Scientist: What is the target, and where does the nanobody sit?

Colleague: It is a DUF6922 domain-containing protein from Chloroflexota, possibly just one domain of it. The site is mostly helical, with acidic side chains beside basic and nonpolar ones. All structures and binding outcomes here come from computation, not experiment.

Scientist: The target sequence is MSSMASSENTTTIEHPSSTNKLPSYTHRFFWDVDPMQLEIDEHYRYVVERLLEYGDLPAVRWLLAFFSPQDIIPVLQTSRRLSPFSANYWALFFDVNKENILCLSTPSLREPKPIWPY

The starting nanobody, numbered sequentially rather than by an antibody scheme, is QVQLQQSGGGLVQAGGSLRLSCAASGRDFEDRDMGWFRQAPGKEREFVGGIWAGESVTTYADSVRGRFTISRDDAKATVYLQMNSLKPEDTAVYYCATTKRGALISSVRSMKIWGQGTQVTVSS

Predicted complex (target, then binder):
């Protein structure tokens, strides 16, 4: 018989590096798509941006465990959709200069939007 | 179909510099994120650095940060890897790769199209 490795890997434990699908507890933050159809690698910028803006503590904890800061910080820096409140929070969290964050350094993006964010 | 043609590798002494080029054929280069990867003998292919479509934002692996610089010329459909202060441990086959905008450029899995590879050898 073949090796017992695959059958002895108990319940396949979903850890951040082994799956390309969003955990079920993050799905409620992706109201505009079917989150089961999202592939994290393919929709990376959208996934990161959405959870930086709307994620609750479990979703944010997953995000920070799954992605390195090198993968998150460029999204923070280039996003045109993060609110100023979220952008300021994450700038402090990652110790990123606000001058390098588009939402905080571009006057038209820094102003409160005329409608509420999502 | 999009193809990536690489050039610019070779042998160089430690401390030297090389510039790799990756020219794309086909449409929509300006909409594609580009990555550089490398594979040393007996090791898995690893991310070196990348550049997002339409933006000057780059990201680099810790092992090359400050020594390597990525740039793109959308008019020539070409991405460049400038490698300075080369070390023997930079010896590898270097690959450029592309994926559509918004995908994770540090992930081998997210890359859709790969160049043929260019050998870089750094002698001590």
């Amino acid at each position: 018989m073949s090796s017992m490795a695959s059958s002895e890997n108990t319940t396949t434990i979903e850890h951040p590096s082994s799956t390309n699908k969003l955990p079920s507890y993050t799905h409620r933050f992706f109201w505009d798509v079917d989150p089961m159809q999202l592939e994290i690698d393919e929709h990376y910028r959208y996934v990161v941006e959405r959870l930086l803006e709307y994620g609750d503590l479990p979703a944010v904890r997953w995000l920070l465990a799954f992605f390195s800061p090198q993968d998150i910080i460029p999204v923070l820096q280039t996003s045109r959709r993060l609110s100023p409140f979220s952008a300021n929070y994450w700038a402090l969290f990652f110790d990123v200069n606000k001058e390098n964050i588009l939402c905080l350094s571009t006057p038209s993006l820094r102003e409160p939007k005329p409608i509420w964010p999502y | 179909q999009v193809q990536l043609q690489q050039s610019g590798g070779g042998l160089v002494q430690a401390g030297g510099s090389l510039r790799l080029s990756c020219a794309a054929s086909g449409r929509d280069f300006e909409d594609r994120d580009m990555g550089w990867f490398r594979q040393a003998p007996g090791k898995e292919r690893e991310f070196v650095g990348g550049i997002w479509a339409g933006e000057s934002v780059t990201t680099y692996a810790d092992s090359v940060r400050g020594r390597f610089t990525i740039s793109r010329d959308d008019a020539k459909a070409t991405v460049y890897l400038q490698m300075n202060s080369l070390k023997p441990e930079d010896t590898a086959v270097y690959y450029c790769a592309t994926t559509k905008r918004g995908a994770l450029i540090s992930s081998v899995r997210s890359m859709k199209i790969w160049g043929q590879g260019t050998q870089v050898t750094v002698s001590s």

What does R101->K do in the binder's CDR3?

Colleague: R101 lies near a like charge, target R45. The mutation is predicted to impair binding. Lysine finds no lasting contact, binder E55 switches its salt bridge from target R45 to R80, and binder S107 loses its hydrogen bond to target D41. Those indirect changes may be the cost.

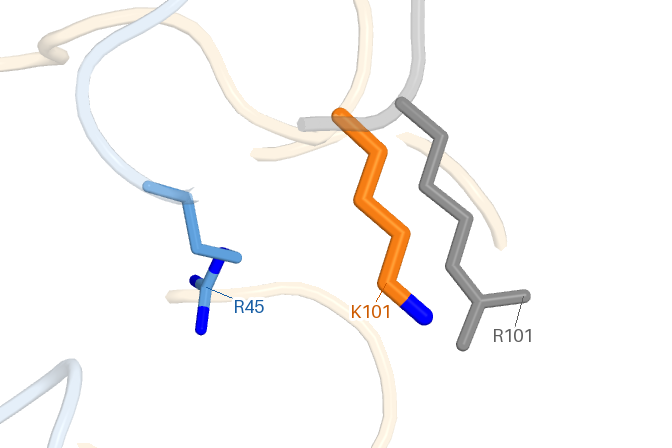
R101->K near target R45, with the old side chain gray, the new one orange and target residues blue. Throughout, dashed lines are the polar contacts of just the one model drawn; the description keeps to bonds found in a majority of the models.

Scientist: And S106->N, in the same loop?

Colleague: S106 hydrogen-bonds to target D71. Predicted affinity is far lower, and the mutant has no reliable placement. Asparagine may be too bulky here.

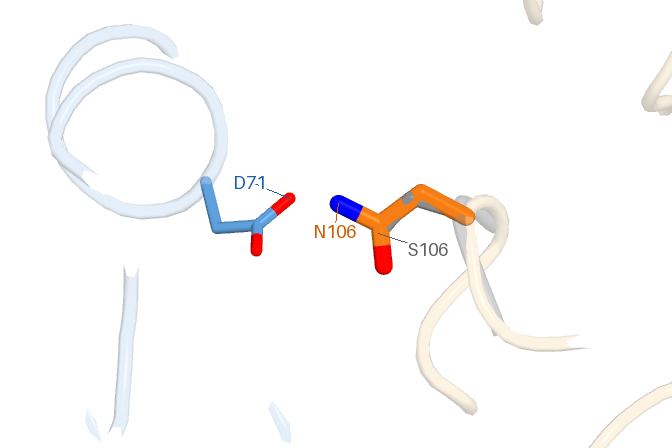
S106->N overlaid on the earlier pose, beside target D71.

Scientist: What about T59->Q in CDR2?

Colleague: T59 only grazes target Q70. Glutamine is predicted to improve binding, so this becomes the current lead. It hydrogen-bonds to the target's Q70 backbone and D71 and rests against P74, probably thanks to its longer reach. Binder D33 also replaces E55 as the partner of target R45.

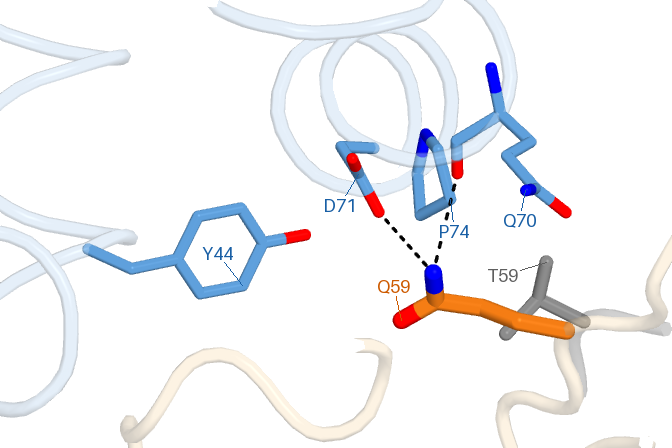
T59->Q with target Y44, Q70, D71 and P74.

Scientist: How does A103->P fare in CDR3?

Colleague: A103 lightly brushes target D41, E42 and Y44. The change is predicted to be strongly deleterious. Proline contacts target E42, but binder R101 moves back near target R45. The rigid ring may strain a stretch whose flanking residues, G102 and L104, hydrogen-bond to the target backbone.

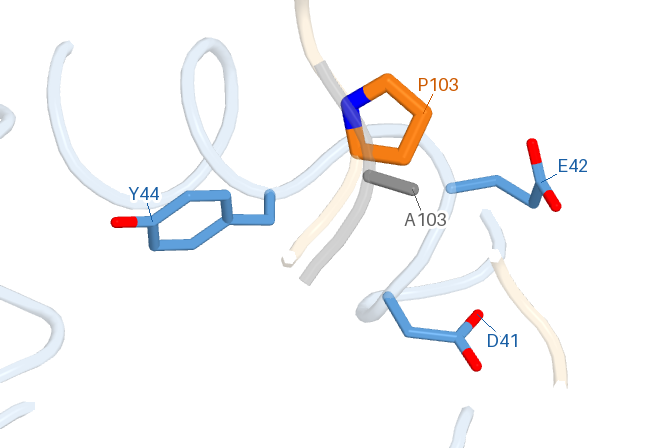
A103->P with target D41, E42 and Y44.

Scientist: And R109->V, further along?

Colleague: R109 forms a salt bridge with target D41, touches N20 and hydrogen-bonds to the S17 backbone. Valine is predicted to diminish binding. It keeps no stable contact, and binder S107 lets go of D41 too. Both length and positive charge probably matter.

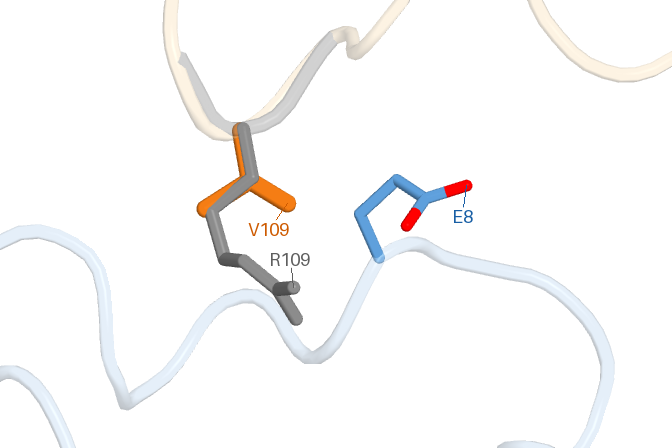
R109->V with target E8, the old binder overlaid on the new pose.

Scientist: What happens with its neighbor, S110->A?

Colleague: S110 has only marginal contact with target D41. This mutation is predicted to be beneficial and joins Q59 in the current lead. Binder A110 and S107 now nestle against D41, and R109 gains a salt bridge to target E39, although S106 loses its bond to target D71. Dropping a hydroxyl with no evident partner may let the loop settle closer.

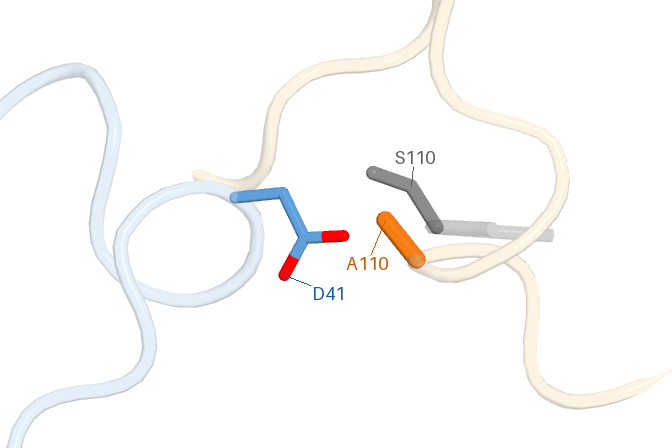
S110->A beside target D41.

Scientist: What about S107->N?

Colleague: S107 sits against target D41 and hydrogen-bonds to it. With asparagine, predicted affinity is lower. The hydrogen bond survives, but the pose shifts and binder R109 loses target E39. The larger side chain seems to need extra room.

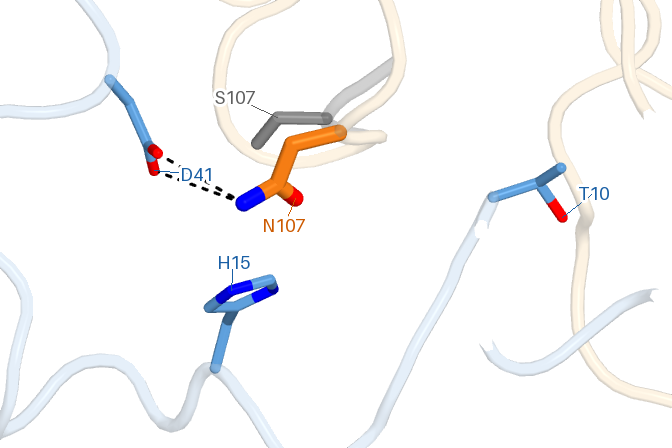
S107->N with target T10, H15 and D41, the old binder overlaid on the new pose.

Scientist: And S107->D?

Colleague: Replacing that same D41-bound serine with aspartate is predicted to impair binding severely. No dependable pose emerges, plausibly because two negative charges would face each other.

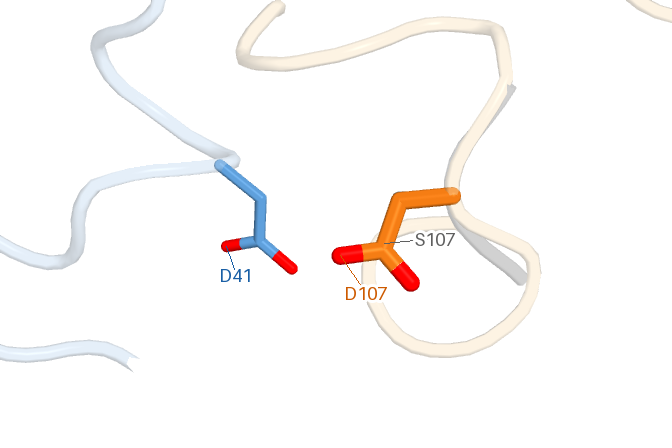
S107->D overlaid on the earlier pose, beside target D41.

Scientist: What does D33->I do in CDR1?

Colleague: In the current lead, D33 forms a salt bridge with target R45. Isoleucine is predicted to be deleterious. It makes no persistent contact, and binder W52 also parts from R45. The missing charge is the likely cause.

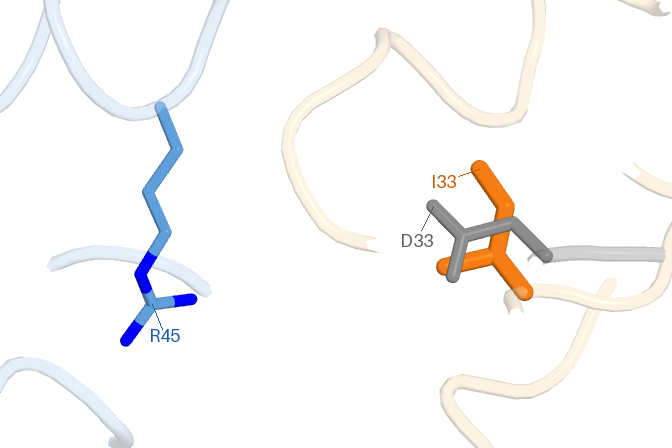
D33->I near target R45.

Scientist: How about L104->V in CDR3?

Colleague: L104 lies against target D41, Y44 and D71, with a backbone hydrogen bond to D41. Predicted affinity is much lower, and the binder's position becomes uncertain. Valine is shorter and branches next to the backbone, so it may fill this space poorly.

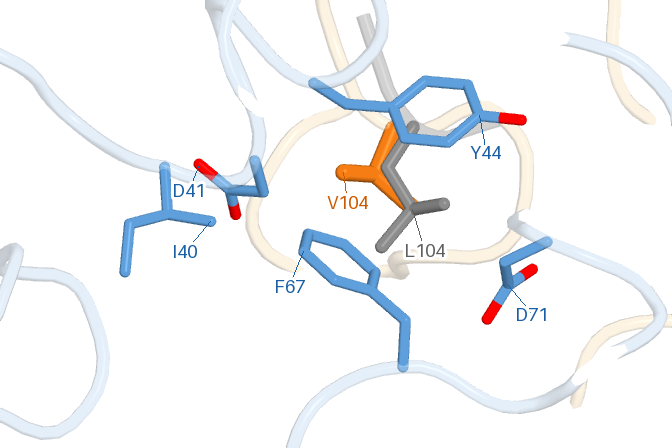
L104->V overlaid on the earlier pose, with target I40, D41, Y44, F67 and D71.

Scientist: And D33->H?

Colleague: This also replaces the aspartate paired with target R45. It is predicted to diminish binding sharply, leaving no trustworthy pose. Histidine is polar but presumably cannot stand in for a negative charge.

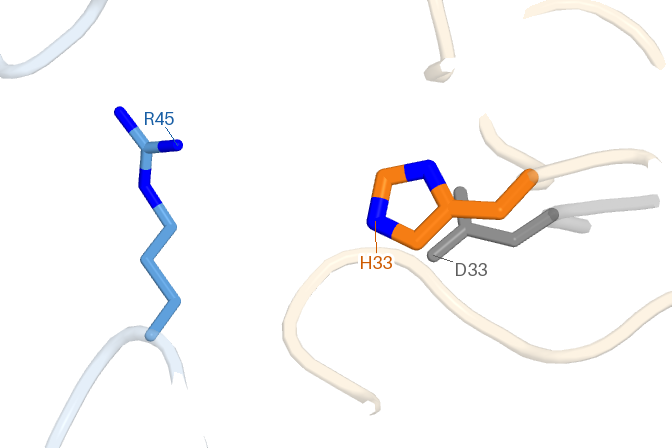
D33->H near target R45.

Scientist: What about L104->F?

Colleague: The leucine, again, contacts target D41, Y44 and D71. Phenylalanine is predicted to impair binding. It keeps those contacts and the backbone bond while adding target F67, so contacts alone don't explain the result. Leucine's shape may simply fit better.

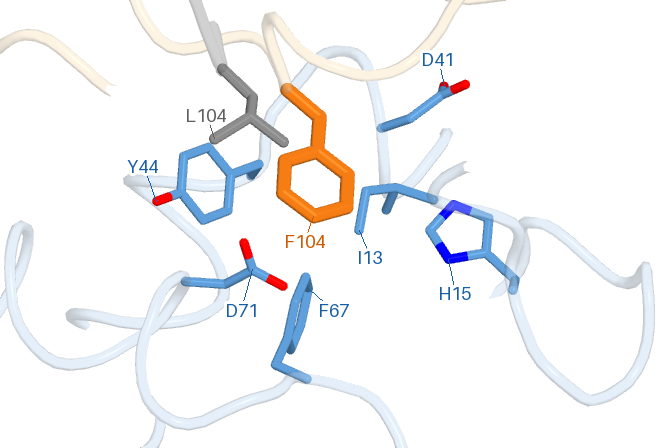
L104->F with target I13, H15, D41, Y44, F67 and D71.

Scientist: How does S107->G fare?

Colleague: It removes the hydroxyl that bonds to target D41, and is predicted to be highly deleterious. Glycine holds no regular contact, binder R109 loses its bridge to D41, and binder G102 loses its backbone bond to target R45. All the substitutions here suggest that serine offers the suitable mix of small size and hydrogen bonding.

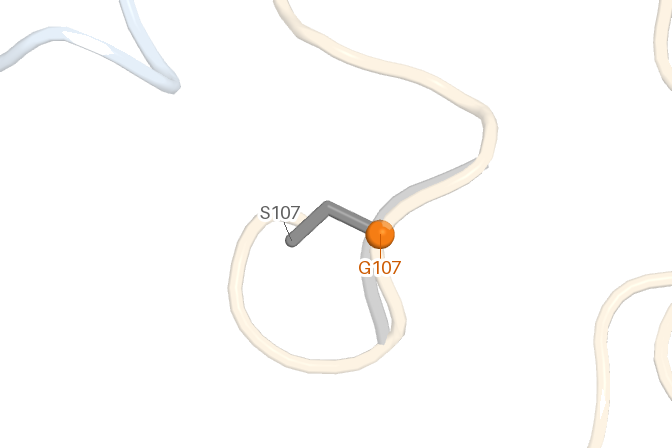
S107->G with the old binder overlaid on the new pose and no target residue close enough to draw.

Scientist: And D33->L?

Colleague: The salt bridge to target R45 is again at stake. Predicted affinity is far lower. As with isoleucine, the new residue finds no lasting partner and binder W52 leaves R45. Lost charge could account for both, though the contacts don't show why leucine costs more.

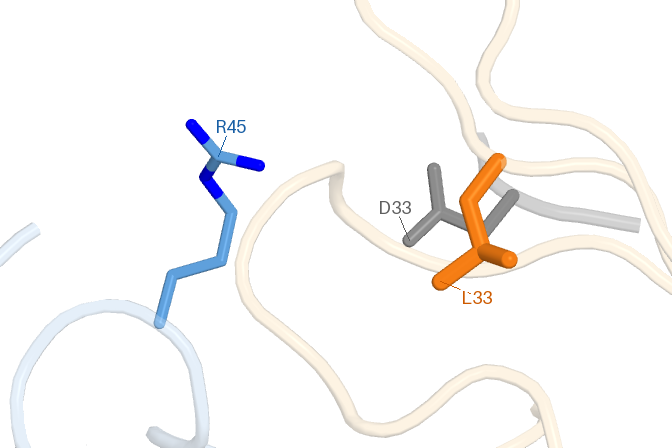
D33->L near target R45.

Scientist: What does A103->G do?

Colleague: A103 now rests against target E42. Glycine is predicted to diminish binding. It only skims the target, and binder S107 and R109 lose D41 and E39, respectively. Taken with proline, this suggests alanine steadies the loop without distorting it.

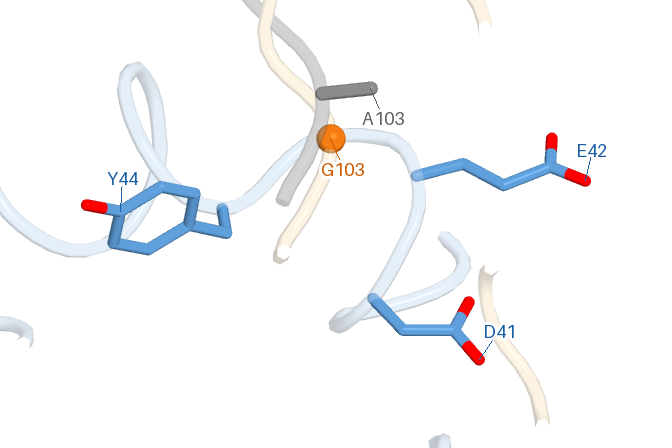
A103->G with target D41, E42 and Y44.

Scientist: What about W52->Y in CDR2?

Colleague: W52 spreads across target Y44, R45, P74, V75 and T78. Tyrosine is predicted to boost binding, making this the current lead. Of those partners it keeps only P74, and binder D33 loses its bridge to target R45. However, binder V57 gains target Q77 and T78, and S106 regains target D71. The smaller ring may let CDR2 sit closer to the helix.

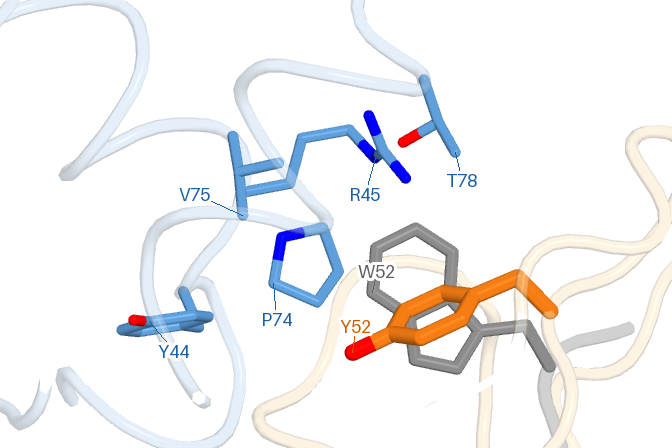
W52->Y with target Y44, R45, P74, V75 and T78.

Scientist: Which design is best overall?

Colleague: The one carrying T59->Q/S110->A/W52->Y, with a confidently modelled interface and far higher predicted affinity than the start. Its sequence is QVQLQQSGGGLVQAGGSLRLSCAASGRDFEDRDMGWFRQAPGKEREFVGGIYAGESVTQYADSVRGRFTISRDDAKATVYLQMNSLKPEDTAVYYCATTKRGALISSVRAMKIWGQGTQVTVSS

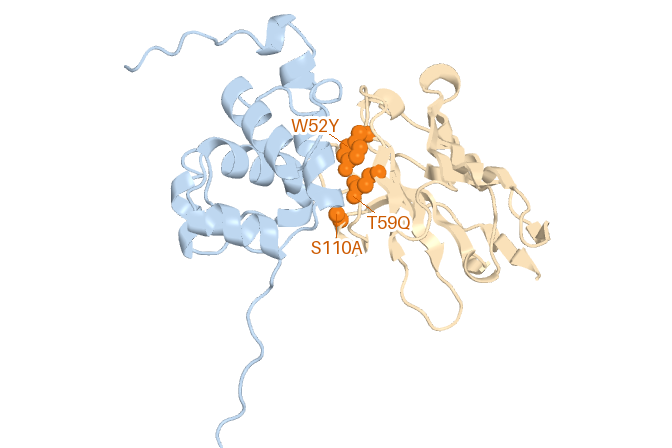
The final complex, target pale blue and binder pale orange, with side chains that differ from the start as orange spheres.

Scientist: So what does this target want from a binder?

Colleague: The predictions favor a CDR3 that hydrogen-bonds to the backbone of target D41, Y44 and R45 through G102 and L104, with alanine between them and the leucine against target Y44 and F67. They favor serines at binder 106 and 107 for target D71 and D41, and a small nonpolar residue at 110. Binder R109 and K112 supply positive charges for target D41 and E42.

In CDR2, they favor glutamine at 59 to reach target Q70 and D71, and tyrosine at 52, which shares target P74 with binder V57. Aspartate is preferred at binder 33, though it was tested only alongside W52, and its salt bridge is absent from the best design.

They disfavor an acid facing target D41, proline or glycine at binder 103, a smaller or larger residue at 104 or 107, asparagine at 106, and replacing R101 with lysine or R109 with valine. Fit appears to matter more than how many target residues a side chain touches.